Nanobody variants against the RNA-binding protein KhpA

The starting design is a 124-residue nanobody that lies along a strand of KhpA, an RNA-binding protein from Actinomycetota, with all three CDR loops in contact. The target sequence may represent just one domain. Every structure and effect reported here comes from a computed model of the interface, not from measurement. Numbering is sequential along each chain and follows no antibody scheme.

Target: MSDLAPRAHAVLAHLCTSIVDHPDEVSIETVVDGDKAVRFDVSVHNEDMGRVIGRRGRVASAIRTVVNAAGSTEGVSCKVEFID

Starting design: QVQLVESGGSLVQPGGSLRLSCAASGRGSNVSATGWFRQAPGKEREFVAAIRRIRGSTNYADSAKGRFTLSRDNTKNTVYLQMNSLKPDDTAVYYCAAAREVYRDSFSYLYAYWGQGTQVTVSS

A model of the two together, with the target as the first chain:
């Protein structure tokens, strides 16, 4: 049963739903992108995209850092893509 | 744990239409793709169709192409299978299934969660 980065997934979900105004519109798709590598594709309500990206991408960068740290504890490289 | 509940199965005449629903429990559930399978009496379970949660890419078995359409409502964690132009050969128990992960180059997902099934009967 494949389940490469469950902690990273949970961290990503928590961060996104805590930041946005429409948490019911937050969706995550886990894409296996290598032996120990995943990419999380994230969709949010269009009014919330600015919140998850932040000025100069600073919020998105912070999310990626925390998610990568969680993935590191699981031995998995994690990328995050915010999908418009 | 993800729980899947199918609904919408019924008896219909040939040429009729049905819409099946697959509702997944809980927000934030780790579901990246949802698929429909069916099993007729005395036959092996066969793939019908699947849809990715965000990218929305669909894949249909040849028997379903042109007649069945998948759609999704991620805010309700629900996937719909619209079945048109139904034939007696479509008679089966239809199962919803969900994969935690998808792959960039494959629609052959590992389906970790399965519903109980809903009966579709197409009979004159």
């Amino acid at each position: 049963m494949s389940d490469l980065a469950p902690r990273a997934h949970a961290v990503l979900a928590h961060l996104c739903t805590s930041i946005v105004d429409h948490p019911d519109e937050v969706s995550i798709e886990t894409v296996v992108d290598g032996d120990k590598a995943v990419r999380f594709d994230v969709s949010v309500h269009n009014e919330d995209m600015g919140r998850v990206i932040g000025r100069r991408g600073r919020v998105a960068s912070a999310i990626r850092t925390v998610v990568n740290a969680a993935g590191s504890t699981e031995g998995v490289s994690c990328k995050v893509e915010f999908i418009d | 744990q993800v729980q899947l509940v199918e609904s919408g199965g019924s008896l219909v005449q040939p040429g009729g239409s049905l819409r099946l629903s697959c509702a997944a429990s809980g927000r934030g559930s780790n579901v990246s793709a949802t698929g429909w399978f069916r099993q007729a009496p005395g036959k092996e379970r066969e793939f019908v169709a699947a849809i990715r949660r965000i990218r929305g890419s669909t894949n249909y078995a040849d028997s379903a192409k042109g007649r069945f359409t998948l759609s999704r409502d991620n805010t309700k964690n629900t996937v719909y299978l619209q079945m048109n132009s139904l034939k007696p050969d479509d008679t089966a128990v239809y199962y919803c299934a969900a994969a935690r992960e998808v792959y960039r180059d494959s629609f052959s997902y590992l389906y970790a969660y399965w519903g109980q099934g809903t009966q579709v009967t197409v009979s004159s």

The target strand runs from Ser27 to Asp33. In the binder's CDR3, Val102 pairs backbone to backbone with it, Arg104 forms a salt bridge with target Asp33, and Arg100 and Glu101 meet the target's N-terminus. In CDR2, Ile54 rests across the sheet, while Arg52 and Arg55 form salt bridges with target Glu29 and Asp41, respectively. In CDR1, Ser32 hydrogen bonds to the strand and Asn30 to target His9, on a helix.

R100T is predicted to leave the nanobody a much weaker binder. Arg100 lies against target Met1 and Asp3 and hydrogen bonds to the backbone of target Ser2. With threonine, the model finds no reliable placement for the binder. A short, neutral side chain probably cannot replace arginine's reach and charge beside the acidic Asp3.

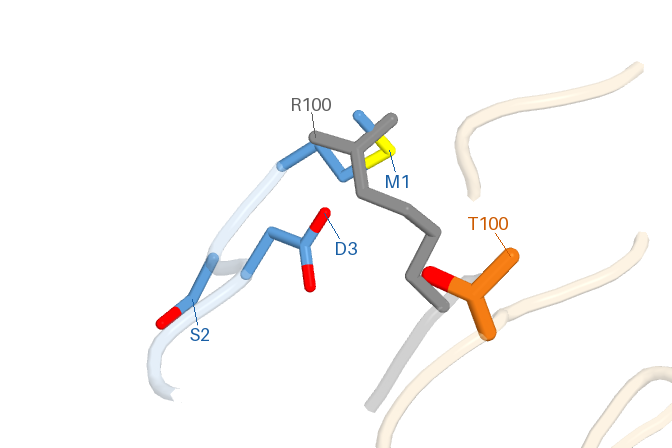
R100T beside target Met1, Ser2 and Asp3, with the old side chain gray, the new one orange and target residues blue. Throughout, dashed lines are the polar contacts of just the one model drawn; a bond that most other predictions lack is treated as absent in the text.

R53K is flagged as likely to make no difference to affinity. Arg53 in CDR2 only grazes target Ser27, Ile28 and Glu29. Lysine settles against Ser27 and makes a backbone hydrogen bond to Glu29, while binder Asn30 and Leu110 pick up contacts with target Thr30 and Ser2. These additions bring no clear advantage, and the incumbent, meaning the best design so far, stays.

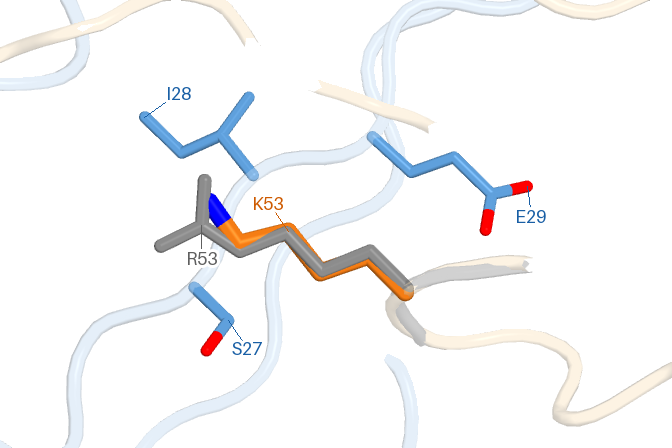
R53K beside target Ser27, Ile28 and Glu29.

N30E/S32Y/R52F/L110F probably makes a far worse binder. The swaps replace the side chains that hydrogen bond to target His9 and Thr30, remove the salt bridge to target Glu29, and enlarge a residue that only brushes target Ser2. The resulting pose is uncertain. Aromatic rings may fit badly at these polar contacts, but no single swap can be blamed.

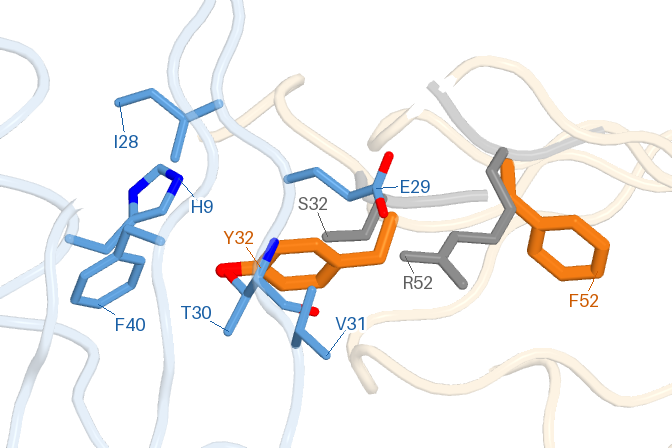
S32Y and R52F laid onto the incumbent's pose, near target His9, Ile28 to Val31 and Phe40.

The R52S/R53G/R100D/R104K variant will presumably bind much more weakly than the incumbent. Four arginines go at once, including the salt-bridge partners of target Glu29 and Asp33, and an aspartate takes the position beside target Asp3. No dependable pose emerges. Losing so much positive charge against an acidic surface is a plausible cause.

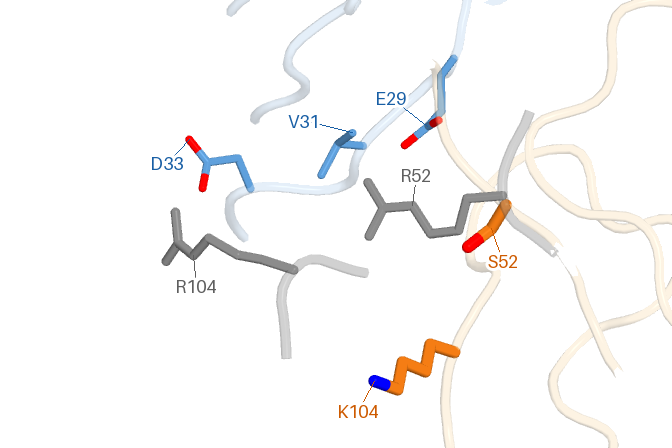
R52S and R104K laid onto the incumbent's pose, near target Glu29, Val31 and Asp33.

N30S in CDR1 has a neutral influence on predicted binding. Asn30 rests on target His9 and hydrogen bonds to it, whereas the shorter serine hardly reaches it. Binder Leu110 meanwhile gains contact with target Met1 and Ser2. The hydrogen bond to His9 appears dispensable, and the incumbent is unchanged.

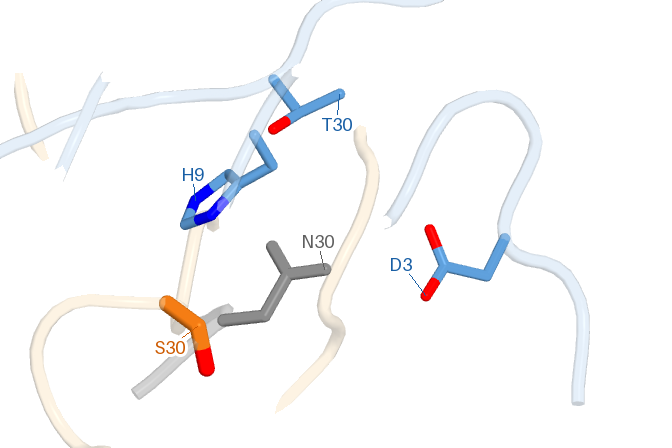
N30S beside target Asp3, His9 and Thr30.

With R104Y, the incumbent is expected to remain the better binder by a wide margin. Arg104 pairs with target Asp33, though it also sits near the like charge of target Arg39. Tyrosine gives up both interactions, and the complex is no longer placed with confidence. A large ring may be a poor fit for this charged spot.

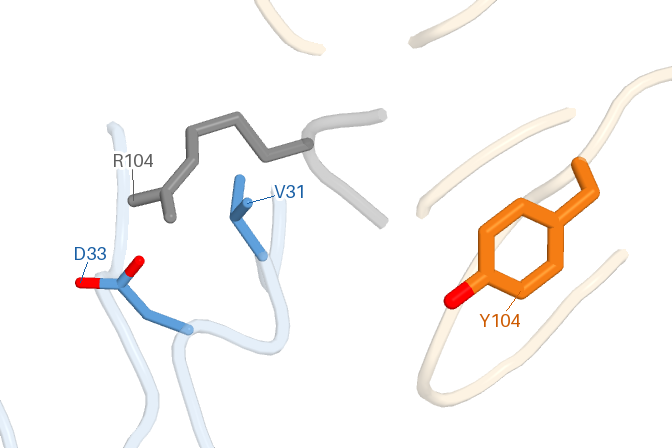
R104Y laid onto the incumbent's pose, near target Val31 and Asp33.

R104I leaves a far weaker binder in the prediction. The salt bridge to target Asp33 goes again, and so does any trustworthy pose. Isoleucine cannot hydrogen bond through its side chain, and together with tyrosine it suggests that hydrophobic bulk is unwelcome here.

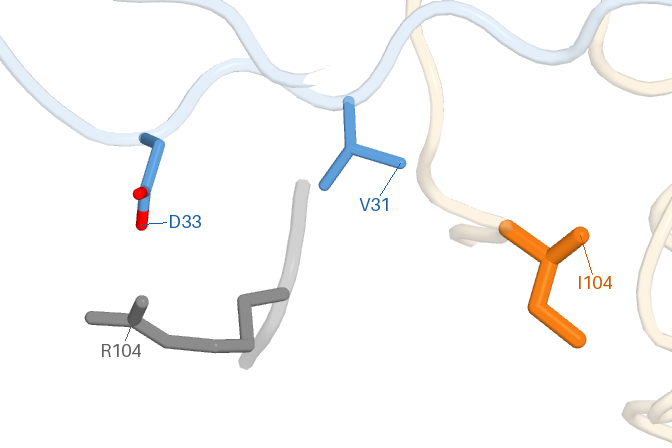
R104I laid onto the incumbent's pose, near target Val31 and Asp33.

V102S draws a flag for a possible large loss of affinity. Val102 lies against target Glu29 and Val31 while its backbone pairs with target Thr30 and Val32. Serine could in principle make the same backbone bonds, yet the model cannot settle on a pose. Valine's nonpolar surface and preference for an extended backbone probably support the pairing.

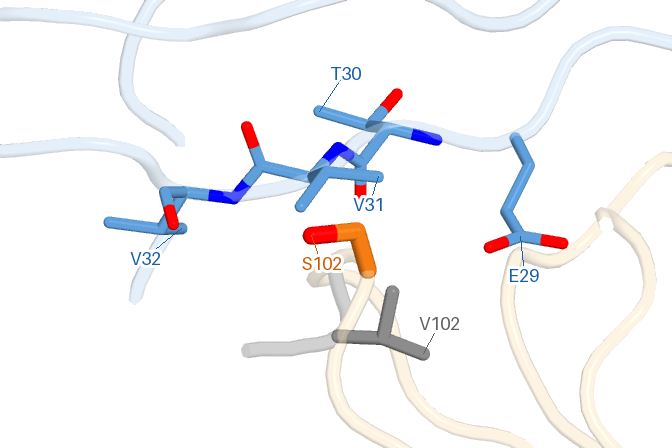
V102S laid onto the incumbent's pose, near target Glu29 to Val32.

R27K is probably a much worse binder. Arg27 in CDR1 has only glancing contact with target Pro23 and Asp24, and lysine keeps its charge, yet the variant has no well-defined pose. The contacts do not explain so large an effect.

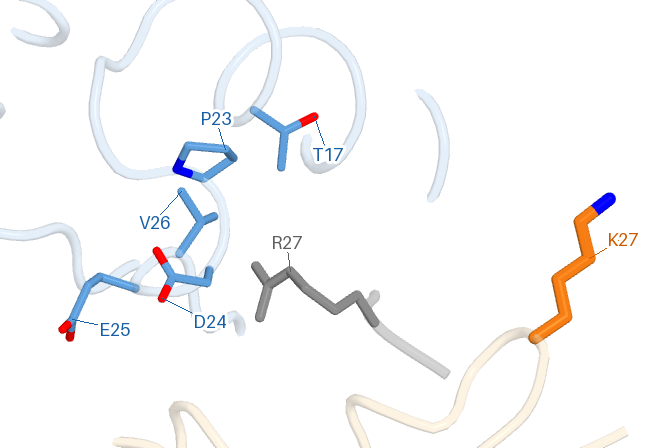
R27K laid onto the incumbent's pose, near target Thr17 and Pro23 to Val26.

The V102I variant will presumably bind more weakly than the incumbent. Isoleucine keeps valine's branching and adds one carbon where the binder meets target Glu29 and Val31. The predicted loss is smaller than with serine, but the pose is still uncertain. The position seems to be sensitive to size as well as polarity.

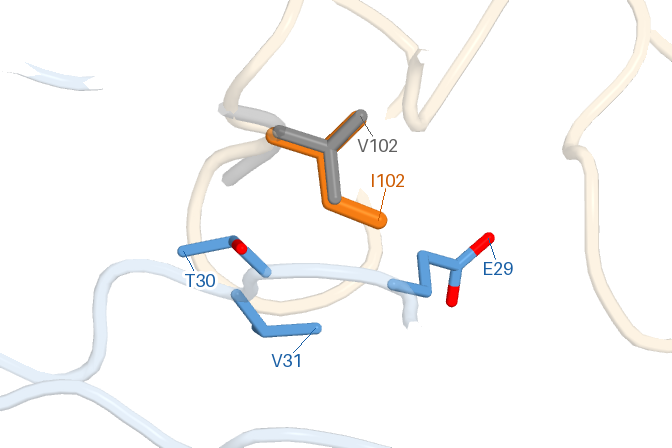
V102I beside target Glu29, Thr30 and Val31.

S29F in CDR1 favors binding in the model. Ser29 has no consistent contact with the target, and phenylalanine just brushes target His9, while binder Glu101 loses its hydrogen bond to target Ser2. The ring may offer some nonpolar surface to the helix, though so light a contact hardly explains the gain. The variant becomes the incumbent.

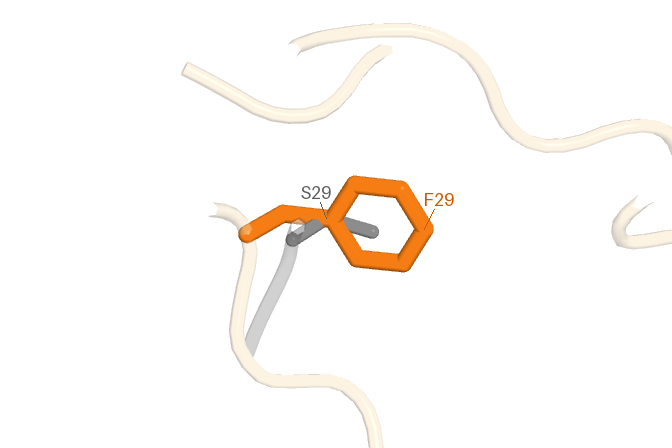
S29F, with no target residue close enough to be drawn.

With S108N added, the incumbent is predicted to be outperformed. Neither serine nor asparagine at this CDR3 position keeps a contact with the target. An effect on the loop's shape is possible, but the contacts give no reason. S108N is carried forward with S29F.

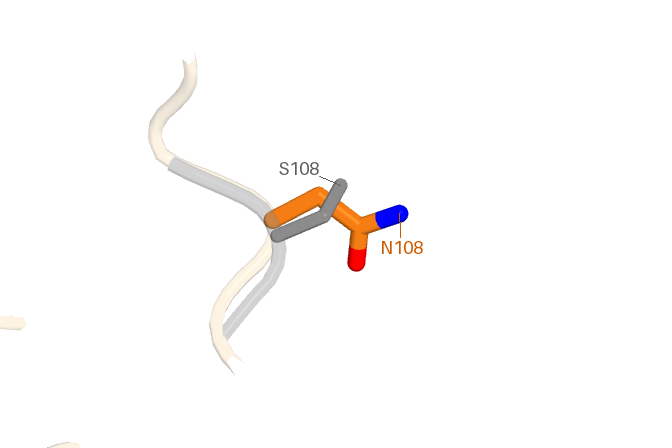
S108N, with no target residue near enough to appear.

G28A/N30S/R104N/L110P leaves the nanobody a stronger predicted binder. Ala28, like the glycine before it, stays clear of the target, and Pro110 gives up leucine's faint contact with the target's N-terminus. Ser30 trades the hydrogen bond to target His9 for light contact with His9 and Ile28. Asn104 drops the salt bridge and only skims target Val31, Asp33 and Arg39, and binder Ile54 loses contact with target Asp41.

The notable gain is at binder Phe29, which now lies against target His9 and Ala13 and pairs its backbone with target Ile28. A reseated CDR1 may account for the improvement, though no one swap can be credited. The Asp33 salt bridge is evidently not essential in this setting. All four swaps join the incumbent.

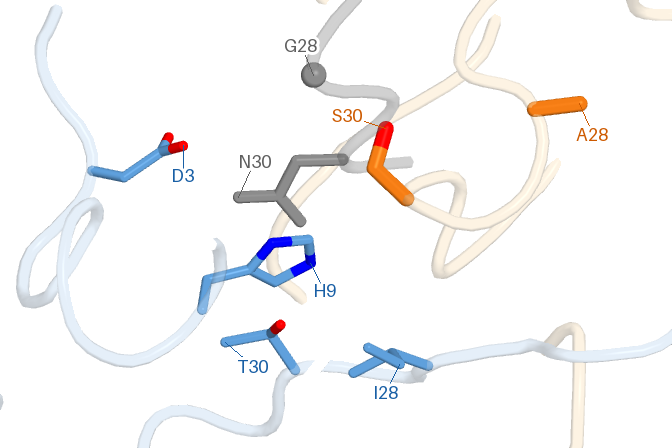
N30S and G28A near target Asp3, His9, Ile28 and Thr30.

R100G is flagged for a likely steep drop in affinity. In the incumbent, Arg100 rests on target Asp3 and forms a salt bridge with it. Glycine retains only a trace of contact with target Met1 and Thr30. As with threonine, the result suggests that a long, positive side chain matters here.

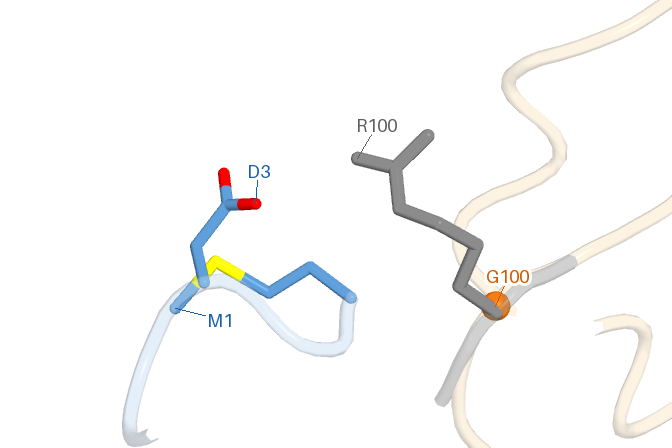
R100G beside target Met1 and Asp3.

S32V probably gives a far worse binder. Ser32 sits against target Glu29 and hydrogen bonds to the backbone of target Thr30. Valine is bulkier and has no hydroxyl, and the model loses confidence in the pose. A small polar group seems to be needed this close to the strand.

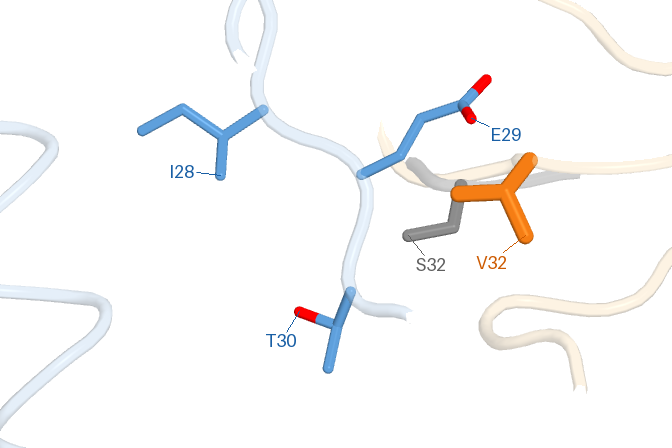
S32V beside target Ile28, Glu29 and Thr30.

The F29M/I54E/N104V/P110L variant will presumably bind far more weakly than the incumbent. It removes the ring on target His9 and Ala13, puts a hydrophobic residue at binder position 104 and restores Leu110. It also places a negative charge where Ile54 covers target Ser27 to Glu29, Val42, Ser43 and Ile83. No reliable pose results. An acid on that partly nonpolar patch, next to Glu29, is a likely cost, but it is not isolated.

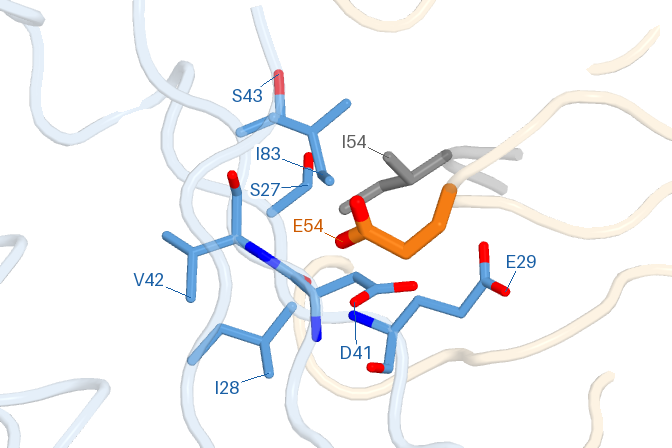
I54E laid onto the incumbent's pose, near target Ser27 to Glu29, Asp41 to Ser43 and Ile83.

S32G/R52Y/R55G/E101Q strongly disfavors binding in the prediction. The binder loses the Ser32 hydroxyl and the salt bridges to target Glu29 and Asp41, and its placement becomes doubtful. Glutamine at 101 would remove a like charge beside target Asp3, but any benefit is hidden among the other swaps.

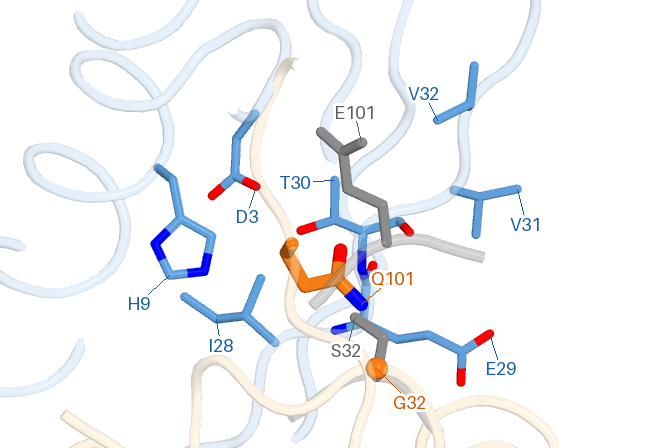
E101Q and S32G laid onto the incumbent's pose, near target Asp3, His9 and Ile28 to Val32.

Against R52N/I54S/E101K/N104Y, the incumbent is expected to stay much the better binder. The swaps remove the salt bridge to target Glu29, shrink the side chain covering the sheet, reverse the charge beside target Asp3 and put a ring near target Asp33. The model offers no firm pose. Tyrosine at 104 fared badly alone in an earlier background, but any of the four could contribute.

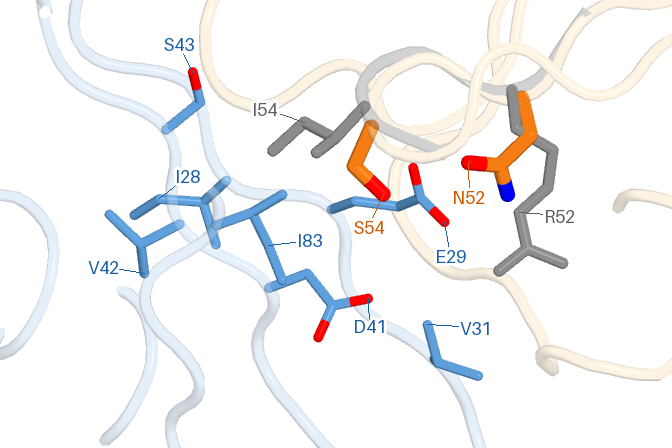
I54S and R52N laid onto the incumbent's pose, near target Ile28, Glu29, Val31, Asp41 to Ser43 and Ile83.

R53K, made on the current incumbent, leaves a weaker predicted binder. Arg53 now lies against target Ser27 and hydrogen bonds to it. Lysine keeps the contact but not the bond, although binder Ile54 regains contact with target Asp41. The swap was neutral when Arg53 only grazed the strand, so its cost probably depends on how the loop is seated.

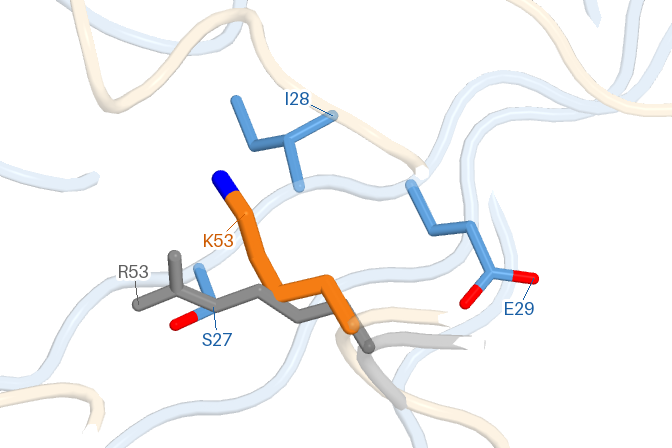
R53K in the updated incumbent, beside target Ser27, Ile28 and Glu29.

The best design overall carries G28A/S29F/N30S/R104N/S108N/L110P. It is predicted to bind far better than the starting design, and its interface is modelled with confidence.

Final design: QVQLVESGGSLVQPGGSLRLSCAASGRAFSVSATGWFRQAPGKEREFVAAIRRIRGSTNYADSAKGRFTLSRDNTKNTVYLQMNSLKPDDTAVYYCAAAREVYNDSFNYPYAYWGQGTQVTVSS

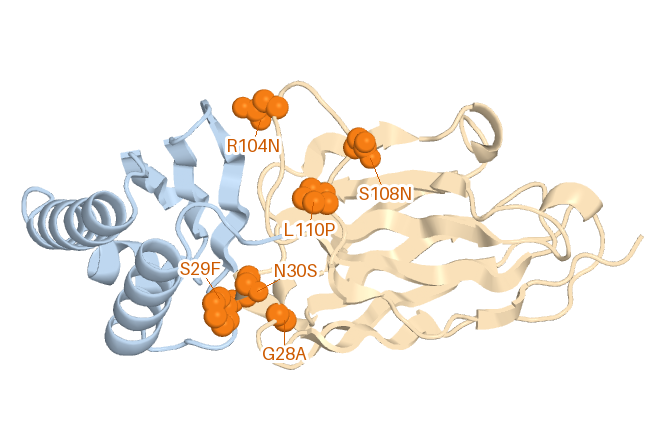
The whole final complex, with the target pale blue, the binder pale orange and side chains that differ from the start as orange spheres.

The predictions favor a binder that follows the target strand from Ser27 to Val32, pairing with its backbone through binder Phe29 and Val102. Valine is preferred at 102 over both serine and isoleucine, and a small hydroxyl side chain at binder position 32. An aromatic ring at binder position 29 suits target His9 and Ala13. Arginine is favored at 100, facing target Asp3, and at 53 once it bonds to target Ser27. The best design also keeps Arg52 and Arg55 against target Glu29 and Asp41, hydrophobic Ile54 on the sheet, and Glu101 and Tyr103 on target Val32, though none of these was changed alone.

The models disfavor shortening binder Arg100, putting hydrophobic bulk at binder positions 32 or 104, and removing several arginines from this acidic face together. Position 104 accepts arginine or, alongside other swaps, the small polar asparagine. Binder Arg27 is best kept despite its faint contact, since even lysine there is predicted to weaken binding sharply.